Substitutions in a minibinder against a Vibrio DUF4145 domain-containing protein

The target is a DUF4145 domain-containing protein from Vibrio.

Target sequence: MTKKEELSKLEYKMFSQAMRGFHEPEGSIARILTIHLITEAVLEKIIGLILDRHASAVLSVSLSYRQKLELCSKLQFEDGERVLNSSVVGSLKKLNTLRNNLAHKLDHEVTKEELLSVFYVIEPNIPDEVLSSDLEVIVKSYHAHIFPLMFGRKVST

Starting binder sequence: MSSGAQIFEINKKLADFSEDVYLKIEKIVKDKDLSSDEKKEKLKELEKKTEKEFEEAFKDYNSEKAKKYLDKVKNFLENVFSSAINEQ

Computed backbone of the complex, before any changes:
Amino acid sequence: MTKKEELSKLEYKMFSQAMRGFHEPEGSIARILTIHLITEAVLEKIIGLILDRHASAVLSVSLSYRQKLELCSKLQFEDGERVLNSSVVGSLKKLNTLRNNLAHKLDHEVTKEELLSVFYVIEPNIPDEVLSSDLEVIVKSYHAHIFPLMFGRKVST
Amino acid sequence: MSSGAQIFEINKKLADFSEDVYLKIEKIVKDKDLSSDEKKEKLKELEKKTEKEFEEAFKDYNSEKAKKYLDKVKNFLENVFSSAINEQ
Repeated sequence: MTKKEELSKLEYKMFSQAMRGFHEPEGSIARILTIHLITEAVLEKIIGLILDRHASAVLSVSLSYRQKLELCSKLQFEDGERVLNSSVVGSLKKLNTLRNNLAHKLDHEVTKEELLSVFYVIEPNIPDEVLSSDLEVIVKSYHAHIFPLMFGRKVST
Repeated sequence: MSSGAQIFEINKKLADFSEDVYLKIEKIVKDKDLSSDEKKEKLKELEKKTEKEFEEAFKDYNSEKAKKYLDKVKNFLENVFSSAINEQ
């Protein structure tokens, strides 16, 4: 069984984990923190799958989000396809920066511009009228967009 | 509507659609009164219904970029259902 096939067999569990947090958060900050936690769990699953018997040793080193993301950005499937698309890696880096600002700055408020900068990496053609949407709508839209980009690989039909 | 605007509108609808699918799958998976085979059967029925609802909900987003993105979403949902069925 290929690593792509093994990853696809985990997609219900990862979807379930992602969606359990989806409807619970109220407010944009809570949803950003939830997205960050869920994407970190996905990065850990990728490491676990790809590194196989070495995964527990690597994960036991207490890697940060950024370190897990950097590792995943260098992983490939057996056919040389990247495990994560570079735009996804770039978006998750900005998400991590945003989350860290929320954790370390007592008065940091999330602006639409900050959130759009995270989203824009994976969807550069978002029209300016999106700024008329509530911040929560933009965050929820990002939540829905990032998962098909991290999952949803076509496997043998 | 521009392709970028279509993507944003798709994602707004997809957020609600995905939550609804999740809750329906969980209701079947966690039902203590269903056997493994009954859960698999109900999940296959739900998948067929979900495919029809997906096509109807997203039929009007016809830009090339939107169609390509929706195909990726469809693959994701197919993988979710296959994975859920195999776990029962």

All structures and all effects on binding described here are computational predictions rather than measurements.

1. The binder substitution Asn75Leu leaves the modelled interface essentially unchanged. In helix 3, Asn75 lies against target Gly152, and leucine keeps that contact while also reaching target Lys154. The added reach brings no evident benefit, so the starting design remains the template, the best design so far and the one on which the next step is made.

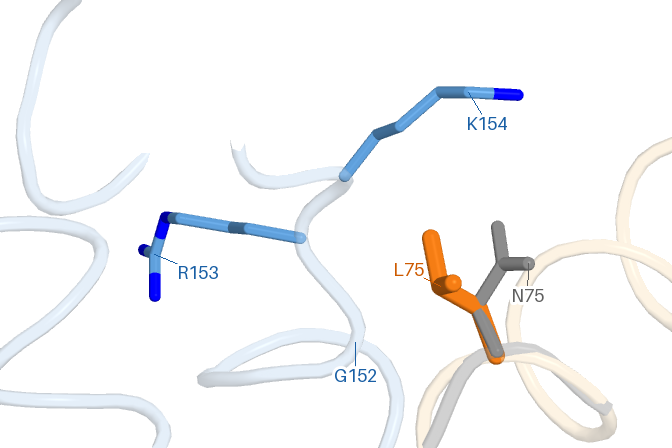
Asn75Leu beside target Gly152, Arg153 and Lys154, with the old side chain in gray, the new one in orange and target residues in blue. The close-ups each come from a single predicted structure, whose polar contacts are dashed; the text counts only contacts that most of the models share.

2. With Glu26Leu/Glu87Tyr, the modelled interface deteriorates sharply. In the template, binder Glu26 in helix 1 hydrogen-bonds to target Tyr12, while binder Glu87 in helix 3 rests against target Tyr12 and Lys13. The variant cannot be placed reliably, so its contacts are unknown. Leucine cannot supply the hydrogen bond, and a bulky tyrosine may crowd the site, but the two effects cannot be separated. Neither substitution is kept.

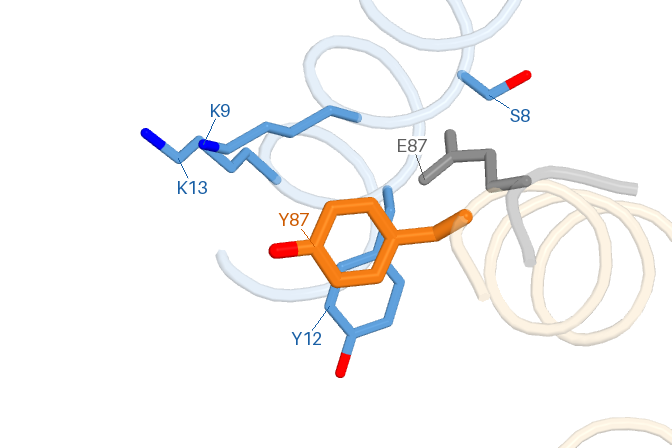
Glu87Tyr with target Ser8, Lys9, Tyr12 and Lys13.

3. Phe76Asn causes a large deterioration of the modelled interface and is discarded. The binder's phenylalanine, in helix 3, sits against target Phe15 and Phe151, whereas the asparagine variant has no dependable position on the target. A small polar amide is probably a poor partner for these aromatic rings, since it would give up hydrogen bonds to water for little in return.

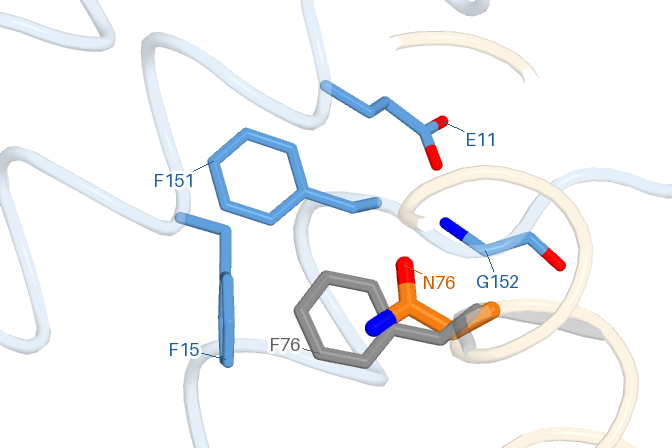
Phe76Asn, overlaid on the earlier design's pose, with target Glu11, Phe15, Phe151 and Gly152.

4. After Glu87Gln, the modelled interface is about the same, and the template stands. Binder Glu87 contacts target Tyr12 and Lys13, while glutamine only grazes target Lys9 and Tyr12. The negative charge therefore appears dispensable despite the neighbouring lysines. This mild change does not reveal whether the much larger tyrosine of step 2 would be tolerated alone.

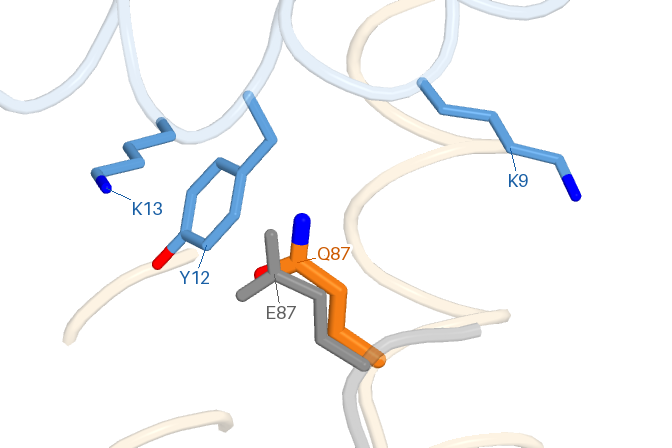
Glu87Gln with target Lys9, Tyr12 and Lys13.

5. Phe76Leu improves the modelled interface and enters the template. Where phenylalanine meets target Phe15 and Phe151, leucine lies against target Glu11 and Pro148, and binder Tyr69 also gains a contact with that proline. Unlike asparagine, leucine is smaller without being polar, which may let helix 3 settle more comfortably while still covering a hydrophobic surface.

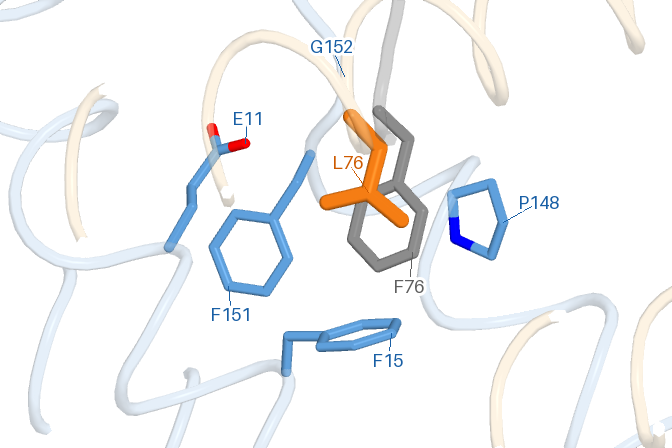
Phe76Leu with target Glu11, Phe15, Pro148, Phe151 and Gly152.

6. On introducing Ala84Pro, the modelled interface deteriorates severely. Binder Ala84 sits against target Tyr12, and no trustworthy arrangement of the complex emerges with proline. Proline lacks the backbone amide hydrogen that a helix uses for its internal hydrogen bonds, so it plausibly distorts the end of helix 3 that faces the tyrosine. Alanine stays.

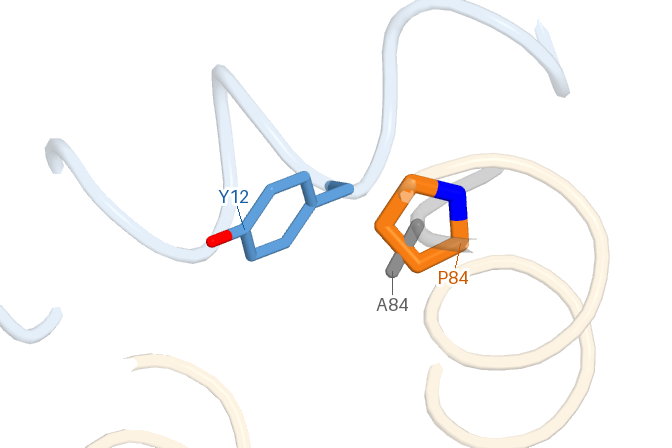
Ala84Pro, overlaid on the earlier design's pose, with target Tyr12.

7. The pair Ile7Leu/Phe8Ala makes the modelled interface deteriorate greatly and is not carried forward. In helix 1 of the template, Ile7 only brushes target Glu123 and His145, whereas Phe8 rests on target Val130 and Ser141. The variant's placement is uncertain. Cutting an aromatic ring down to a methyl group seems a likelier cause than exchanging one lightly engaged aliphatic residue for another, although neither substitution is tested alone.

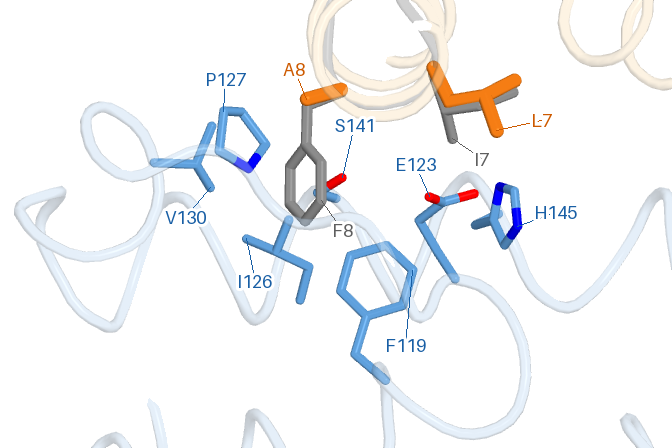
Ile7Leu/Phe8Ala, overlaid on the earlier design's pose, with target residues including Phe119, Glu123, Val130, Ser141 and His145.

8. Leu76Gln leads to a steep deterioration of the modelled interface, so leucine is retained. Binder Leu76 contacts target Glu11 and Pro148, but with glutamine the binder cannot be positioned with any certainty. Glutamine is close to leucine in size and suits a helix well. Together with step 3, this points to polarity as the likely problem, even though the target's glutamate could in principle accept a hydrogen bond.

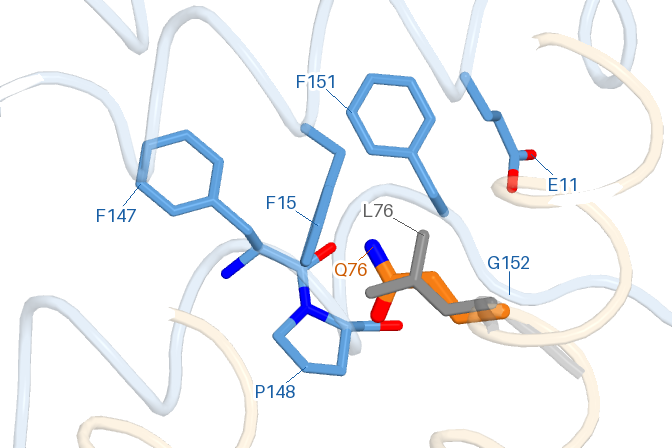
Leu76Gln, overlaid on the earlier design's pose, with target residues including Glu11, Phe15, Pro148 and Phe151.

9. Glu19Ala makes no appreciable difference to the modelled interface and is not adopted. Binder Glu19, in helix 1, leans on target His23 and hydrogen-bonds to it. Alanine touches target Phe22 and His23 without that bond, and elsewhere binder Tyr69 loses its contact with target Pro148. The hydrogen bond seems to contribute little, perhaps because water can satisfy the same groups.

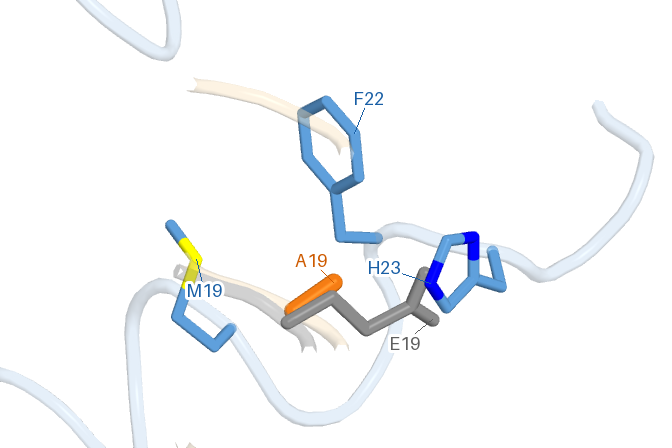
Glu19Ala with target Met19, Phe22 and His23.

10. With Lys72Arg, the modelled interface improves, and the variant becomes the template. Binder Lys72, in helix 3, makes only glancing contact with target Pro148, Leu149, Phe151 and Gly152. Arginine hydrogen-bonds to the backbone of target Pro148 and Leu149 and lies against Pro148 and Gly152. A target helix ends here, and the broad guanidinium group is well suited to the free carbonyls typical of such a site. These bonds presumably outweigh any repulsion from the nearby target Arg153.

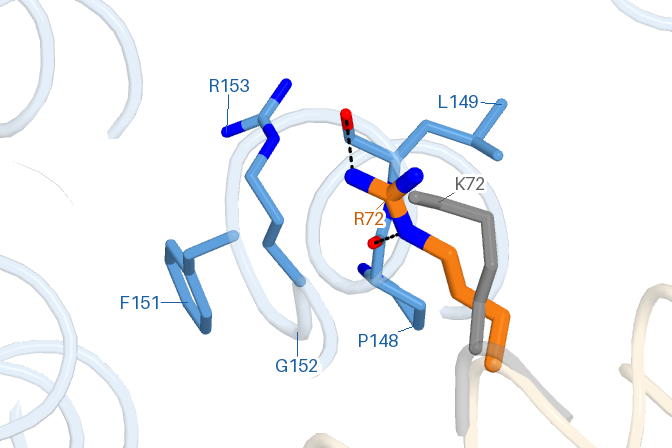
Lys72Arg with target Pro148, Leu149, Phe151, Gly152 and Arg153.

11. Leu76Phe restores the starting residue, and the modelled interface deteriorates. In the current template, Leu76 contacts target Pro148 and Phe151. Phenylalanine keeps these partners and adds target Glu11, Phe15 and Gly152, so touching more of the target is not in itself an advantage. The result agrees with step 5 and suggests that the rigid ring fits less comfortably, with either lysine or arginine at binder position 72. Leucine stays.

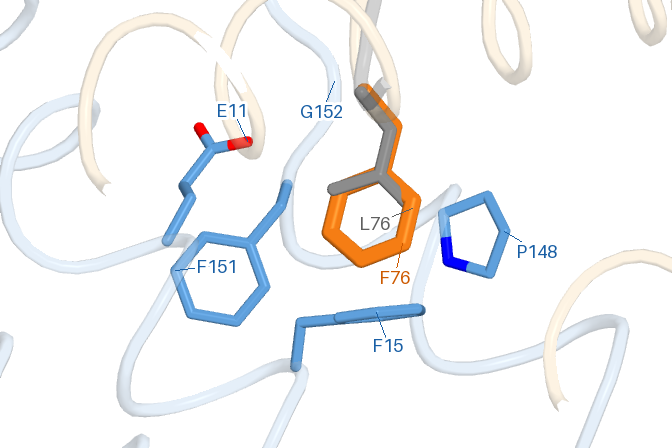
Leu76Phe with target Glu11, Phe15, Pro148, Phe151 and Gly152.

12. Following Leu14Val, the modelled interface deteriorates, and the template is unchanged. Binder Leu14, in helix 1, skims target Ala144 and Pro148, while the shorter valine retains only the faint contact with Ala144. Such marginal contacts hardly explain the result. Valine's lower preference for helices, or altered packing within the binder, may contribute.

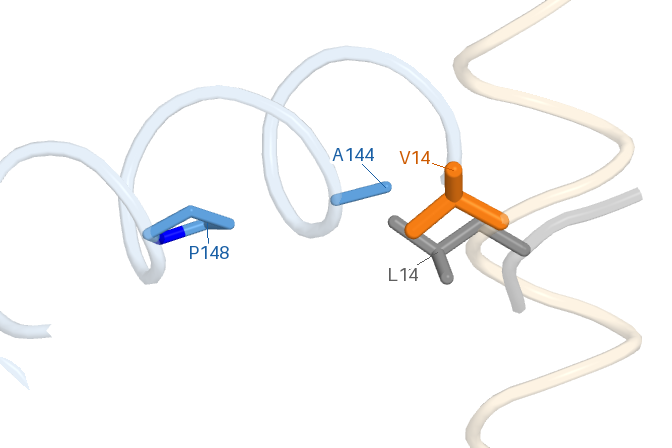
Leu14Val with target Ala144 and Pro148.

13. Glu19Trp improves the modelled interface and is carried forward. Tryptophan gives up the glutamate's hydrogen bond to target His23 but lies against both His23 and target Met19. Further along helix 1, binder Phe8 gains contacts with target Glu123, Ile126 and Pro127. Since alanine is neutral in step 9, removing the charge is unlikely to be enough. The gain more plausibly comes from the broad indole ring covering the methionine and histidine.

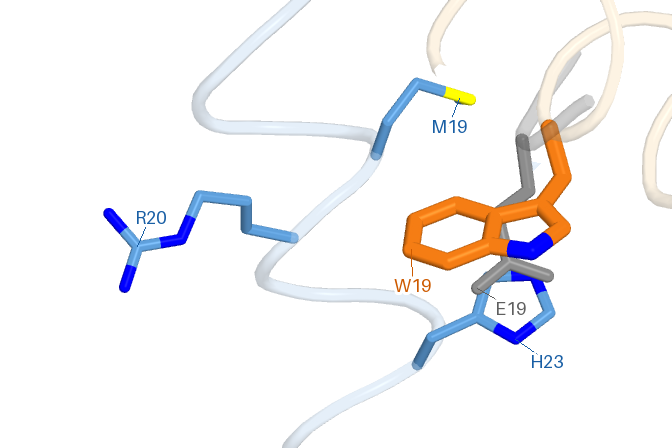
Glu19Trp with target Met19, Arg20 and His23.

14. With Asn79Leu, the modelled interface deteriorates drastically, and asparagine is kept. Binder Asn79, in helix 3, contacts target Ser8 and hydrogen-bonds to both target Glu11 and the backbone of target Arg153, linking regions far apart in sequence. The leucine variant yields no reliable complex. Leucine is of similar size but its side chain can form neither bond, which suggests that this site needs a polar partner.

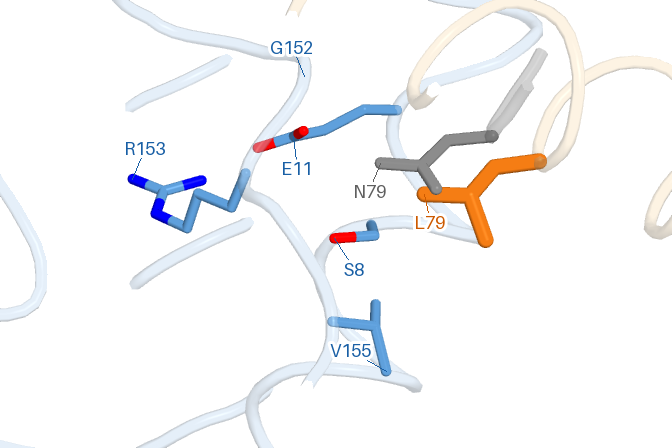
Asn79Leu with target Ser8, Glu11, Gly152, Arg153 and Val155.

15. The pair Ser18Phe/Asn86Leu improves the modelled interface, and both substitutions enter the template. In helix 1, binder Phe18 keeps the serine's contacts with target Phe15 and Met19 and extends to target Pro148. In helix 3, binder Leu86 rests against target Lys9, which asparagine scarcely reaches. Binder Lys12 gains a contact with target Val137, while binder Phe8 loses those acquired in step 13. The new ring may fill a hydrophobic gap, and leucine may suit the lysine's aliphatic stem, but neither can be credited alone.

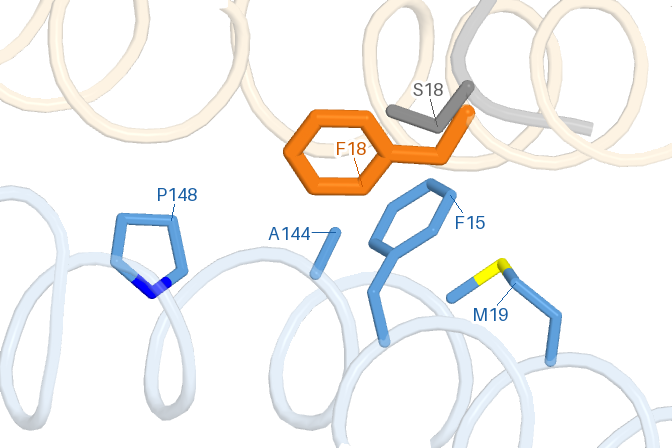
Ser18Phe with target Phe15, Met19, Ala144 and Pro148.

The best design overall is the product of step 15, carrying Ser18Phe/Glu19Trp/Lys72Arg/Phe76Leu/Asn86Leu. Its modelled interface is greatly improved over that of the starting design and is predicted with confidence.

Final binder sequence: MSSGAQIFEINKKLADFFWDVYLKIEKIVKDKDLSSDEKKEKLKELEKKTEKEFEEAFKDYNSEKAKKYLDRVKNLLENVFSSAILEQ

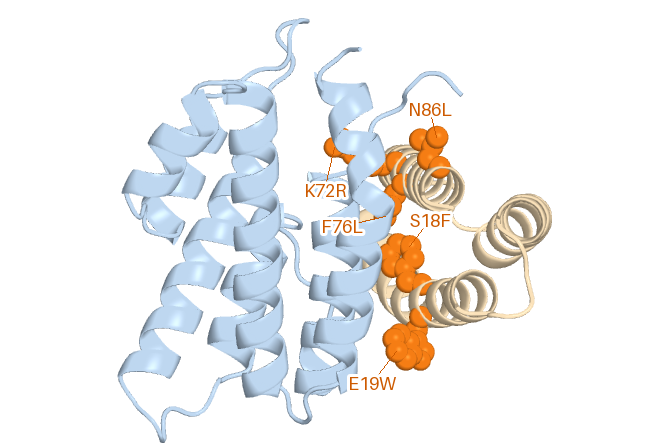
The final complex, with the target in pale blue, the binder in pale orange and the side chains that differ from the start as orange spheres.

For this target, the predictions favor a binder that covers the hydrophobic surface around target Phe15, Met19 and Pro148 with nonpolar side chains of the proper size. Binder position 76 does best with leucine, less well with phenylalanine and very poorly with either amide. Position 19 benefits from tryptophan against target Met19 and His23, and position 14 prefers leucine to valine. Binder Phe18 and Leu86 are favored as a pair. Binder Phe8, which finally lies among target Phe119, Val130, Ser133, Ile138 and Ser141, appears worth preserving, though the evidence comes from a double substitution.

Beside this surface, the predictions favor polar side chains that reach the target's backbone. Binder Arg72 bonds to the backbone of target Pro148, Leu149 and Phe151 in the final model, and binder Asn79 bridges target Glu11 and Arg153. Near target Tyr12, they favor keeping binder Ala84 and, less certainly, Glu26, while Asn75Leu and Glu87Gln are tolerated without gain. The changes they disfavor most are a polar amide at binder position 76, leucine at 79, proline at 84, and the pairs Ile7Leu/Phe8Ala and Glu26Leu/Glu87Tyr.